# Reading a Helical Surface: A Nanobody on a Secreted in Xylem 5 Protein

The surface at stake is mostly one face of a helix, lined with small and medium greasy side chains and ending in a glutamine and a tyrosine. An acidic residue sits at the start of that helix, and a short stretch from elsewhere in the chain, with its own tyrosine and a glycine, completes the patch. It belongs to the target, a putative secreted in xylem 5 protein from Botryosphaeriaceae. The binder is a nanobody, a single antibody domain that reaches out with three loops: CDR1, CDR2 and CDR3.

Target sequence: MQFSATLLALTAVAATHFGFAAARQHAHCACQAASGGEVDAVVTAMVVQYNPNKWELASTPSTLEQGAHFAGTYAIPKSGSIDGDDFYNQCKEYGAADSTCF

Starting binder sequence: QVQLQESGGGLVQAGGSLRLTCALSERTLSSKAMGWFRQPPGKEREFVASLYLDLGLTHYTDSVKGRFTISRDNAENTLYLQMNSLKTEDTAVYYCAAILKPRRFRAESVDYWGQGTQVTVSS

Folding the sequences together gives this model.
């Protein structure tokens, strides 16, 4: 049934994006030198430098009081939110081991 | 073919200074990350300092921070390492290194290595 396939496709797309996007959509992201490790301010700056239409550096470092799991230099979105998988892939591209978001 | 050429090493007393130079070639002029490693006697090559050309940022290993300064002269196509307040533990062969693409400066990502220059710090 084309109506059923269309609804299933919308549900699958929504579930995929809702599952990944909702869990991976963030206000702040940074690259990490190691998984569970400190923020890598250099690679975070590279990610922003080479994705200037998506992201910018936050004007001040993020703190634990603000909700960061790791204090340091974070990117923020120029509009909307940050896709955590996209940011993670860029961190890996420029030589970080992981990313952390809040 | 030599794409990075170090010079300026030598023997110096503790507390002294040296300035290492690294001449770039046509292939290394457009590098996005550059820096220095060193190999102390009997030890593995270790990171010293890096310069990220598009960002204008520098980074140093903790043991040299405040004593060493990395810089680049674009008119002379030369990378420098100014080494002040030298200690005997700074004794090593110093290597210039370049990465063409923007990447975190680490040995595994280096595209071009210099041949090394000996620095010996006597007590």
């Amino acid at each position: 049934m084309q109506f059923s396939a269309t609804l299933l496709a919308l549900t699958a797309v929504a579930a995929t994006h809702f599952g990944f996007a909702a869990a991976r959509q963030h206000a702040h992201c940074a690259c990490q030198a190691a998984s569970g490790g400190e923020v890598d301010a250099v690679v975070t700056a590279m990610v922003v430098q080479y994705n200037p239409n998506k992201w910018e550096l936050a004007s001040t470092p993020s703190t634990l009081e603000q909700g960061a799991h790791f204090a340091g230099t974070y990117a923020i979105p120029k509009s909307g939110s940050i896709d955590g998988d996209d940011f993670y892939n860029q961190c890996k591209e420029y030589g970080a081991a992981d990313s952390t978001c809040f | 073919q030599v794409q990075l050429q170090e010079s300026g090493g030598g023997l110096v007393q503790a507390g002294g200074s040296l300035r290492l130079t690294c001449a770039l070639s046509e292939r290394t002029l457009s590098s996005k990350a550059m820096g220095w490693f060193r190999q102390p006697p009997g030890k593995e090559r270790e990171f010293v300092a890096s310069l990220y050309l598009d960002l204008g940022l520098t980074h140093y290993t903790d043991s040299v921070k405040g004593r060493f300064t990395i810089s680049r002269d674009n008119a002379e196509n030369t990378l420098y390492l100014q080494m002040n307040s030298l200690k005997t533990e700074d004794t090593a062969v110093y290597y210039c290194a370049a990465i063409l693409k923007p990447r975190r400066f680490r040995a595994e990502s280096v595209d071009y290595w210099g041949q090394g220059t000996q620095v010996t710090v006597s007590s």

Both chains are numbered sequentially from their first residue, so the binder's numbers do not follow an antibody scheme. Every structure and every outcome below is a computed estimate; nobody has measured any of this binding.

In the starting model, CDR2 lies along the target's helix. Binder Y52 rests on V42 and M46, L55 on A45, M46 and Q49, and D54 hydrogen-bonds to Y50. CDR3 covers the rest: P102 sits against Y50 and Y94, R103 and R106 reach the backbone of E93 and G95, and R104 forms a salt bridge with D40.

## Where CDR2 and CDR3 meet the helix

The first step combines L55K, L57V, P102R and R104N. L55 and P102 hold the greasy contacts just described, and L57 only grazes A45. R104 has the salt bridge, contacts with V42, V43 and G95, and a backbone-to-backbone hydrogen bond with Y94. The complex formed by the target and the binder bearing L55K/L57V/P102R/R104N is likely much looser than with the running best, which stays the starting design. The model no longer places these residues with confidence. Two new positive charges on a greasy surface, and the loss of the one facing D40, are a plausible reason, though the four cannot be separated.

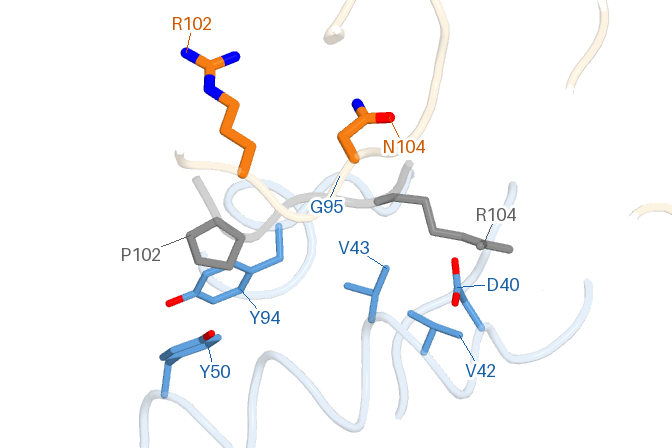
Close-up of R104N and P102R, with the variant laid onto the earlier design's pose; old side chains are gray, new ones orange, and the target's residues, including D40, Y50 and Y94, blue. Only one of the repeated predictions is pictured each time, with dashes for its possible hydrogen bonds; a bond that most other predictions lack is treated as absent in the text.

Next comes a single replacement, Y52M, in CDR2. Y52 lies against the target's V42 and M46. In our computational screen, Y52M was predicted to weaken binding greatly, so the running best is unchanged. No reliable placement of M52 emerges. Methionine is greasy too, so greasiness alone seems not to be enough here; the tyrosine's broad aromatic ring may be what matters.

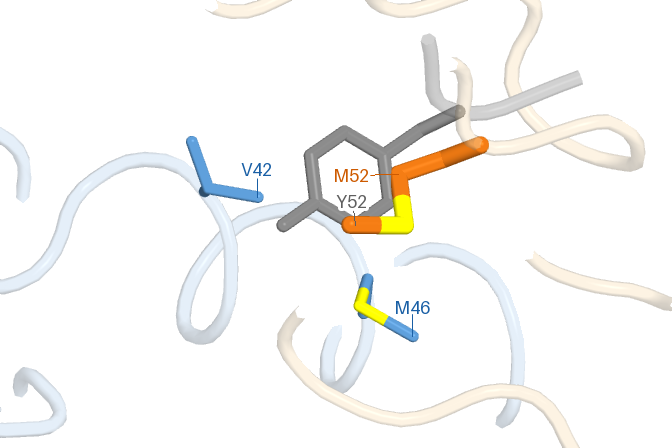
Close-up of Y52M beside the target's V42 and M46.

## The polar contacts around the greasy patch

This step joins K32R, Y52A, D54E and L57W. K32, in CDR1, has no steady contact with the target. Y52 covers V42 and M46, D54 hydrogen-bonds to Y50 and rests against it, and L57 just reaches A45. If the binder undergoes K32R/Y52A/D54E/L57W, its complex with the target is expected to form far less readily, and the running best stands. The model is unsure of the whole arrangement. Alanine is far smaller than tyrosine, so lost cover over V42 and M46 probably contributes, but the other three changes may share the blame.

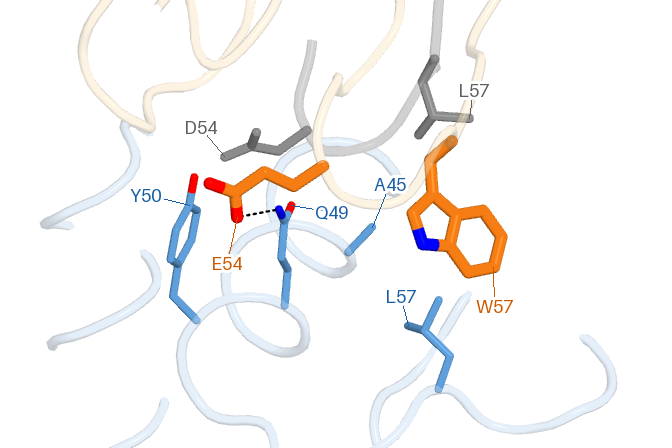
Close-up of L57W and D54E, with the target's A45, Q49, Y50 and L57.

Four more replacements arrive together: D54I, L57I, R103K and R106V. D54 is the partner of Y50, L57 is at the fringe near A45, and the side chains of R103 and R106 hydrogen-bond to the backbone of E93 and G95. The complex formed by the target and the binder bearing D54I/L57I/R103K/R106V is likely much looser than with the running best, which is kept. Again there is no dependable pose to read. Isoleucine and valine cannot make side-chain hydrogen bonds, so D54I and R106V probably cost polar contacts, without either being shown to be decisive.

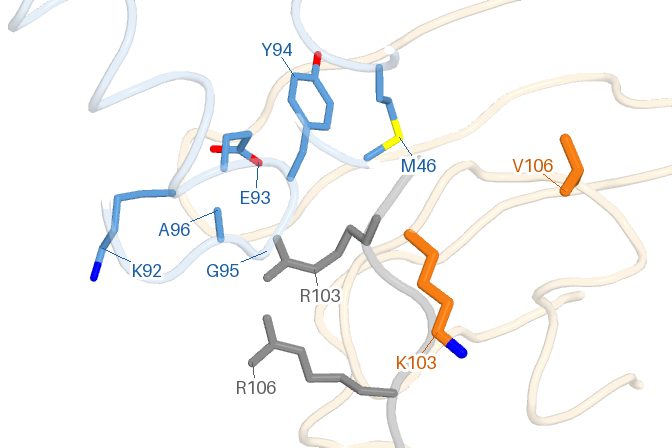
Close-up of R103K and R106V near the target's E93, Y94 and G95.

The following step is Y52I, R104K and R106S. Y52 covers V42 and M46, R104 pairs with D40 and lies along V42, V43 and G95, and R106 holds the backbone of G95. In our computational screen, Y52I/R104K/R106S was predicted to weaken binding greatly, and the running best remains the starting design. The model gives no trustworthy contacts for the new residues. Lysine keeps the positive charge opposite D40, so charge alone does not rescue this trio; the smaller side chains at 52 and 106 may also matter.

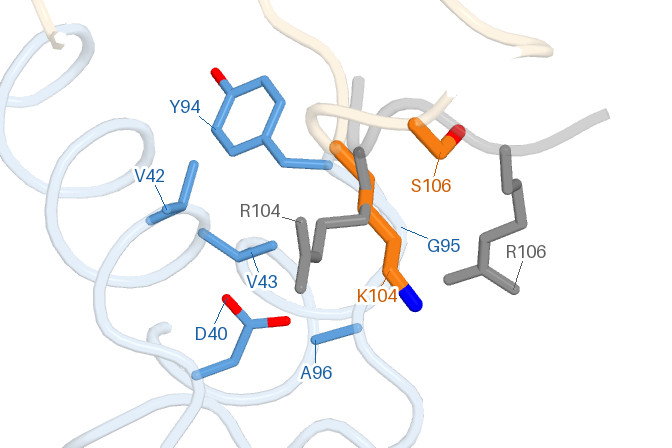
Close-up of R104K and R106S, with the target's D40, V43, Y94 and G95 among the residues drawn.

## The far end and the tip of CDR3

V110A changes one residue near the end of CDR3. V110 has no steady contact with the target. If the binder undergoes V110A, its complex with the target is predicted to form more readily, so this version becomes the running best. A110 makes no steady contact either. The contacts therefore do not explain the gain; an indirect effect within the binder is possible, but nothing here shows one.

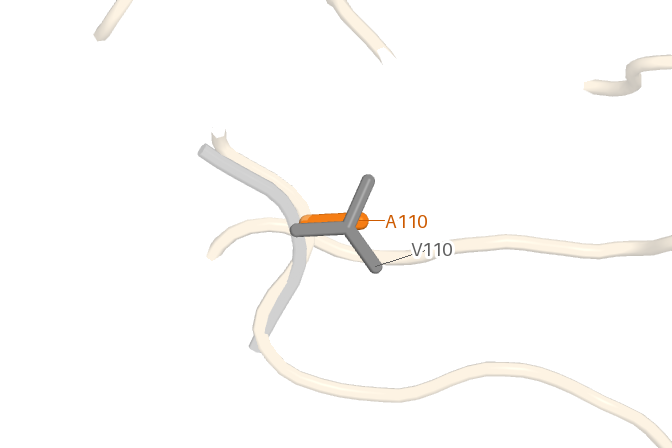
Close-up of V110A, with no target residue close enough to be drawn.

On that design, the next step makes S31A, K101R and R103H. S31 in CDR1 and K101 in CDR3 have no steady target contact, while R103 hydrogen-bonds to the backbone of E93. The complex formed by the target and the binder bearing S31A/K101R/R103H is likely tighter than with the running best, and it takes over that role. R101 now makes the hydrogen bond to E93's backbone, and H103 rests on Y94 and G95. R104 gives up its contact with V42, and A31 touches nothing. A plausible reading is that the bond to E93 is passed along while histidine's ring adds cover on Y94, but the three changes are not separated.

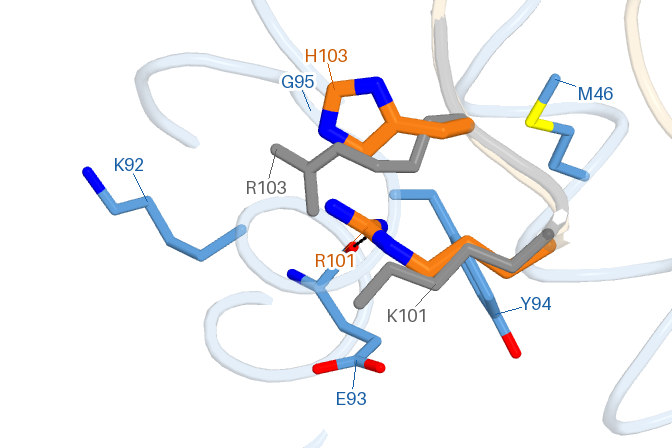
Close-up of R103H and K101R near the target's E93, Y94 and G95.

Now L55D, P102L and H103V are tried together. L55 lies on A45, M46 and Q49, P102 on Y50 and Y94, and H103 on Y94 and G95. In our computational screen, L55D/P102L/H103V was predicted to weaken binding greatly, and the running best is retained. The pose becomes too uncertain to read. An aspartate facing greasy A45 and M46 is an unfavorable match and may be part of the cause.

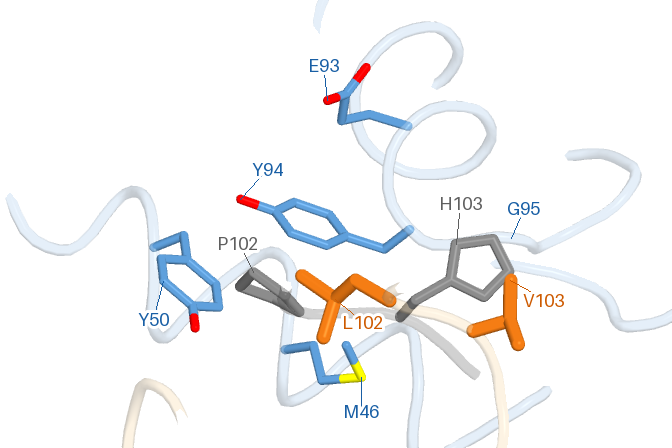
Close-up of P102L and H103V, with the target's M46, Y50, Y94 and G95 among the residues drawn.

## The outer edge of CDR2

This step brings S30D in CDR1 together with L53P, L57M and H59V in CDR2. S30, L53 and H59 have no steady target contact, and L57 only brushes A45. If the binder undergoes S30D/L53P/L57M/H59V, its complex with the target is predicted to form more readily, and the result is the new running best. M57 now rests on V42, V59 grazes the same residue, and D54 adds a contact with Q49. D30 and P53 still touch nothing steadily. Extra greasy cover on V42 is a reasonable explanation, though credit belongs to the set.

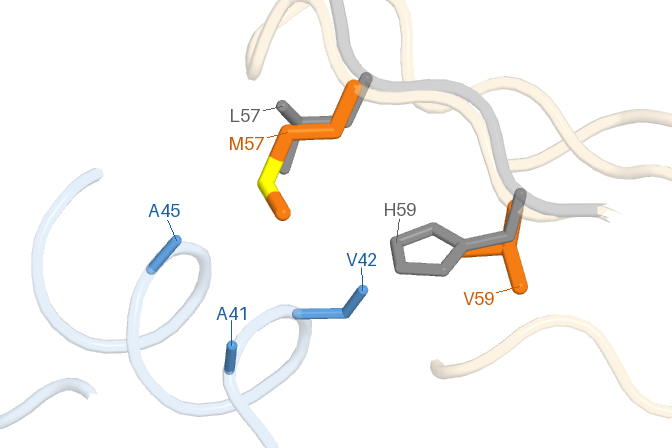
Close-up of L57M and H59V beside the target's A41, V42 and A45.

From there, M57V, P102L and H103T are combined. M57 lies on V42, P102 on M46, Y50 and Y94, and H103 on Y94 and G95. The complex formed by the target and the binder bearing M57V/P102L/H103T is likely much looser than with the running best, which carries on unchanged. The whole binder shifts. L102 moves to A45 and M46, V57 and T103 make only glancing contacts, and L55 gains V42. Y52 loses M46, and D54 loses both Q49 and its hydrogen bond to Y50. Losing cover over the two tyrosines probably hurts, but the trio cannot be untangled.

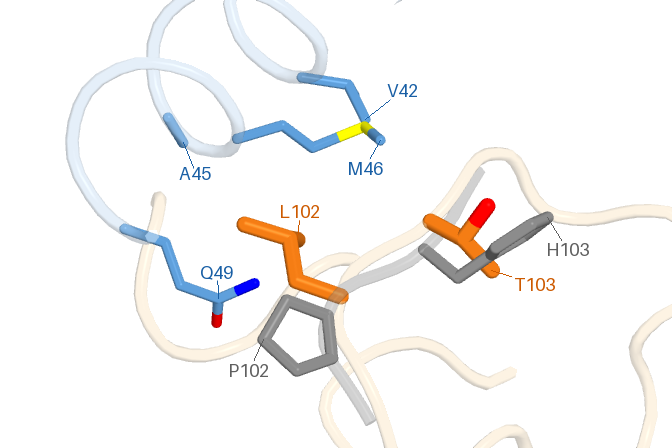
Close-up of P102L and H103T, with the old binder laid onto the new pose and the target's V42, A45, M46 and Q49 drawn.

## Around the target's Y50

K32W is a lone replacement in CDR1, where K32 now just reaches Y50. In our computational screen, K32W was predicted to weaken binding greatly, so the running best holds. W32 does gain contact with M46 and Y50, and M57 adds A41. In exchange, D54 loses its contacts with Q49 and Y50, hydrogen bond included. The bulky tryptophan may be displacing the aspartate from Y50.

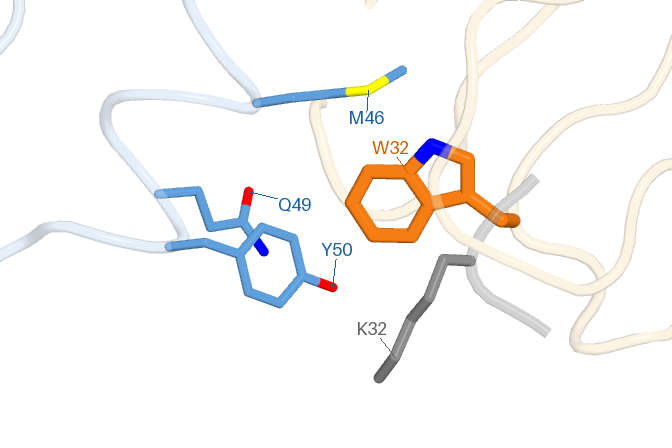
Close-up of K32W beside the target's M46, Q49 and Y50.

Four CDR2 replacements follow: Y52H, D54N, L55M and M57E. Y52 covers V42 and M46, D54 bonds to Y50 and touches Q49, L55 lies on A45, M46 and Q49, and M57 rests on V42. If the binder undergoes Y52H/D54N/L55M/M57E, its complex with the target is expected to form far less readily, and the running best stays put. M55 keeps all of L55's contacts and N54 keeps the hydrogen bond, but H52 only grazes its old partners and E57 touches nothing steadily. In CDR3, R104 no longer rests against D40 and R106 loses its bond to G95. A smaller ring at 52 and a charge at 57 both suit greasy V42 poorly, which may explain much of the loss.

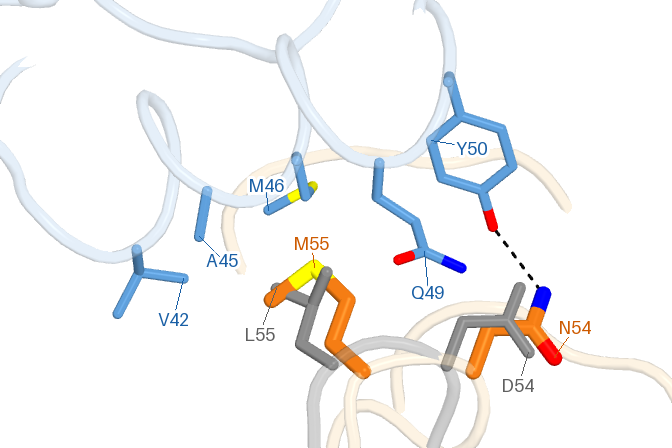
Close-up of L55M and D54N, with the target's V42, A45, M46, Q49 and Y50.

## The greasy center under L55

L55I alters only the residue over A45, M46 and Q49. The complex formed by the target and the binder bearing L55I is likely about as tight as with the running best, which is not replaced. I55 keeps those contacts and adds V42, and M57 gains A41, while P102 loses M46. Isoleucine and leucine are similar in size and greasiness, so a near-even trade makes sense.

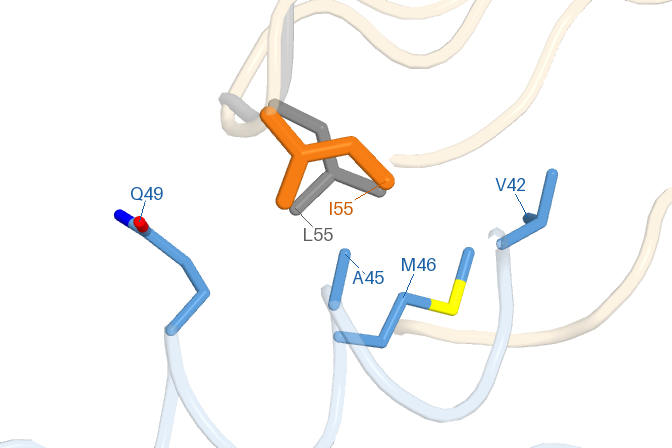
Close-up of L55I beside the target's V42, A45, M46 and Q49.

The next combination is K32R, P102G and R104K. K32 grazes Y50, P102 covers M46, Y50 and Y94, and R104 pairs with D40, touches V43 and shares a backbone hydrogen bond with Y94. In our computational screen, K32R/P102G/R104K was predicted to weaken binding greatly, leaving the running best in place. The new residues cannot be placed confidently. Glycine has no side chain to cover the target's tyrosines, a likely contributor alongside the other two changes.

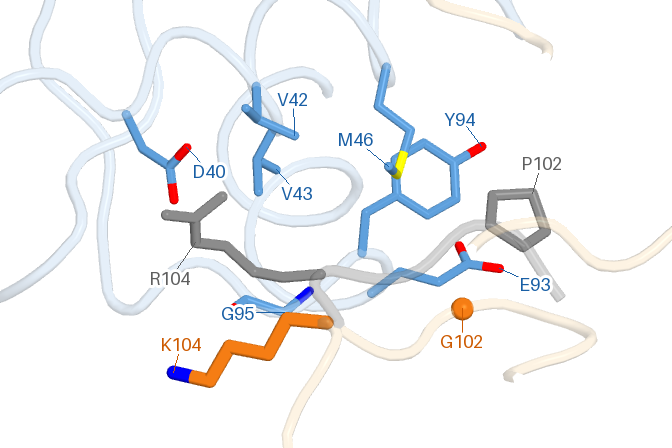
Close-up of R104K and P102G, with the variant laid onto the earlier design's pose and the target's D40, M46 and Y94 among the residues drawn.

L55D is then made alone, at the position over A45, M46 and Q49. If the binder undergoes L55D, its complex with the target is expected to form far less readily, and the running best does not change. D55 only skims A45, D54 no longer rests against Y50, and P102 loses M46. A negative charge is a poor match for this greasy spot, and here no other replacement clouds the result.

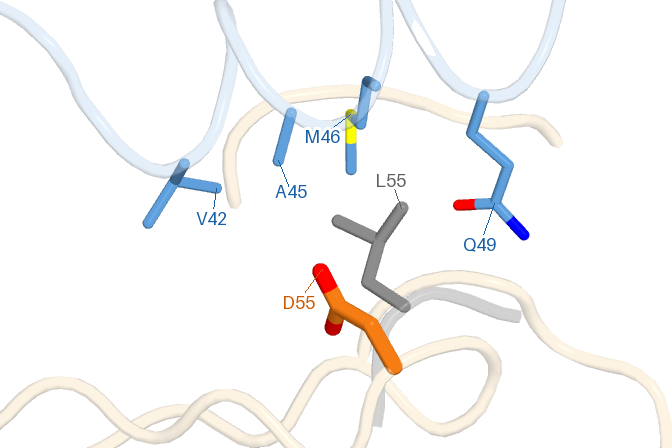
Close-up of L55D beside the target's V42, A45, M46 and Q49.

## The edge and the tip again

V59S is a small change at the rim of CDR2, where V59 just brushes V42. The complex formed by the target and the binder bearing V59S is likely no different from the running best, which is kept. S59 brushes V42 in the same way, although R104 loses contact with D40 and V43. With so slight a contact at 59, swapping a greasy side chain for a small polar one probably matters little.

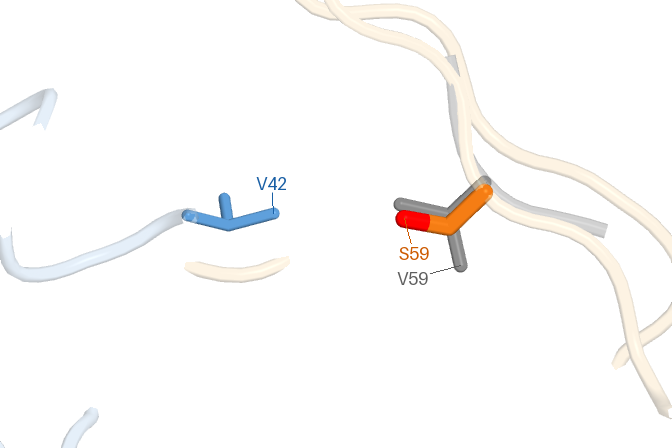
Close-up of V59S beside the target's V42.

P102L isolates the CDR3 residue that lies over M46, Y50 and Y94. In our computational screen, P102L was predicted to weaken binding greatly, so the running best stands. L102 touches the same three target residues, yet D54 loses its contacts with Q49 and Y50. Those losses may be part of the answer, but the contacts do not fully explain so large a drop.

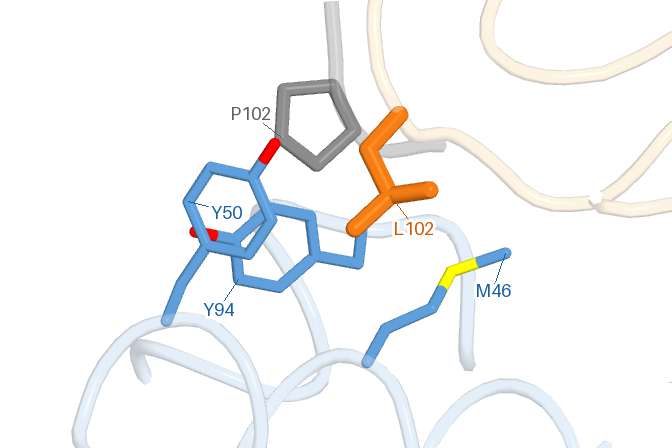
Close-up of P102L beside the target's M46, Y50 and Y94.

## The design that stands at the end

The overall best is the version reached with S30D/L53P/L57M/H59V, which also carries V110A and S31A/K101R/R103H. It is predicted to bind far better than the starting design, and its modelled interface is confident.

Final binder sequence: QVQLQESGGGLVQAGGSLRLTCALSERTLDAKAMGWFRQPPGKEREFVASLYPDLGMTVYTDSVKGRFTISRDNAENTLYLQMNSLKTEDTAVYYCAAILRPHRFRAESADYWGQGTQVTVSS

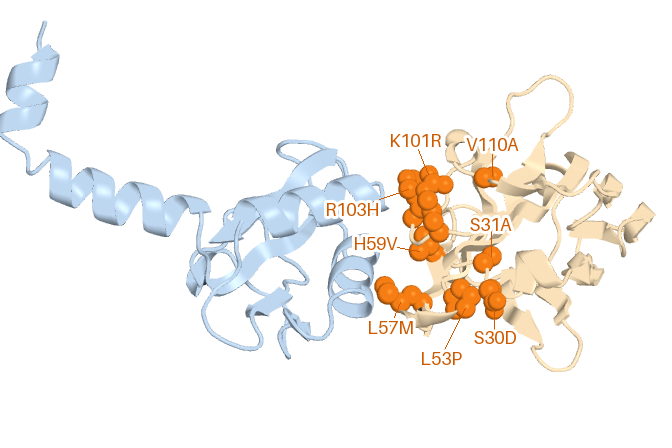
The whole final complex, with the target in pale blue, the binder in pale orange, and the side chains that differ from the start shown as orange spheres.

## What this target wants from a binder

The predictions favor a greasy CDR2 laid along the target's helix. At 52, over V42 and M46, they favor tyrosine: methionine fails alone, and alanine, isoleucine and histidine fail in company. At 55, over A45, M46 and Q49, leucine and isoleucine serve about equally, while aspartate is costly by itself. Lysine there appears only in a losing group. Methionine at 57 belongs to a winning set and gains V42, but its own share is unknown. Position 59 tolerates valine or serine.

Around Y50, the predictions favor keeping D54. Every combination that replaces it loses, though none tests it alone, and tryptophan at 32 costs its contacts. Proline at 102 deserves the same care, since even leucine, with matching contacts, is predicted to be much worse.

At the acidic end, R104 faces D40 and R106 holds the backbone of G95. Groups that change either one all lose, even when lysine keeps the charge at 104, so keeping both arginines is the cautious choice. Arginine at 101 with histidine at 103 looks favorable as a pair, but was tested only together with S31A. Finally, V110A is a reminder that a residue with no steady contact can still shift the prediction, for reasons the contacts do not reveal.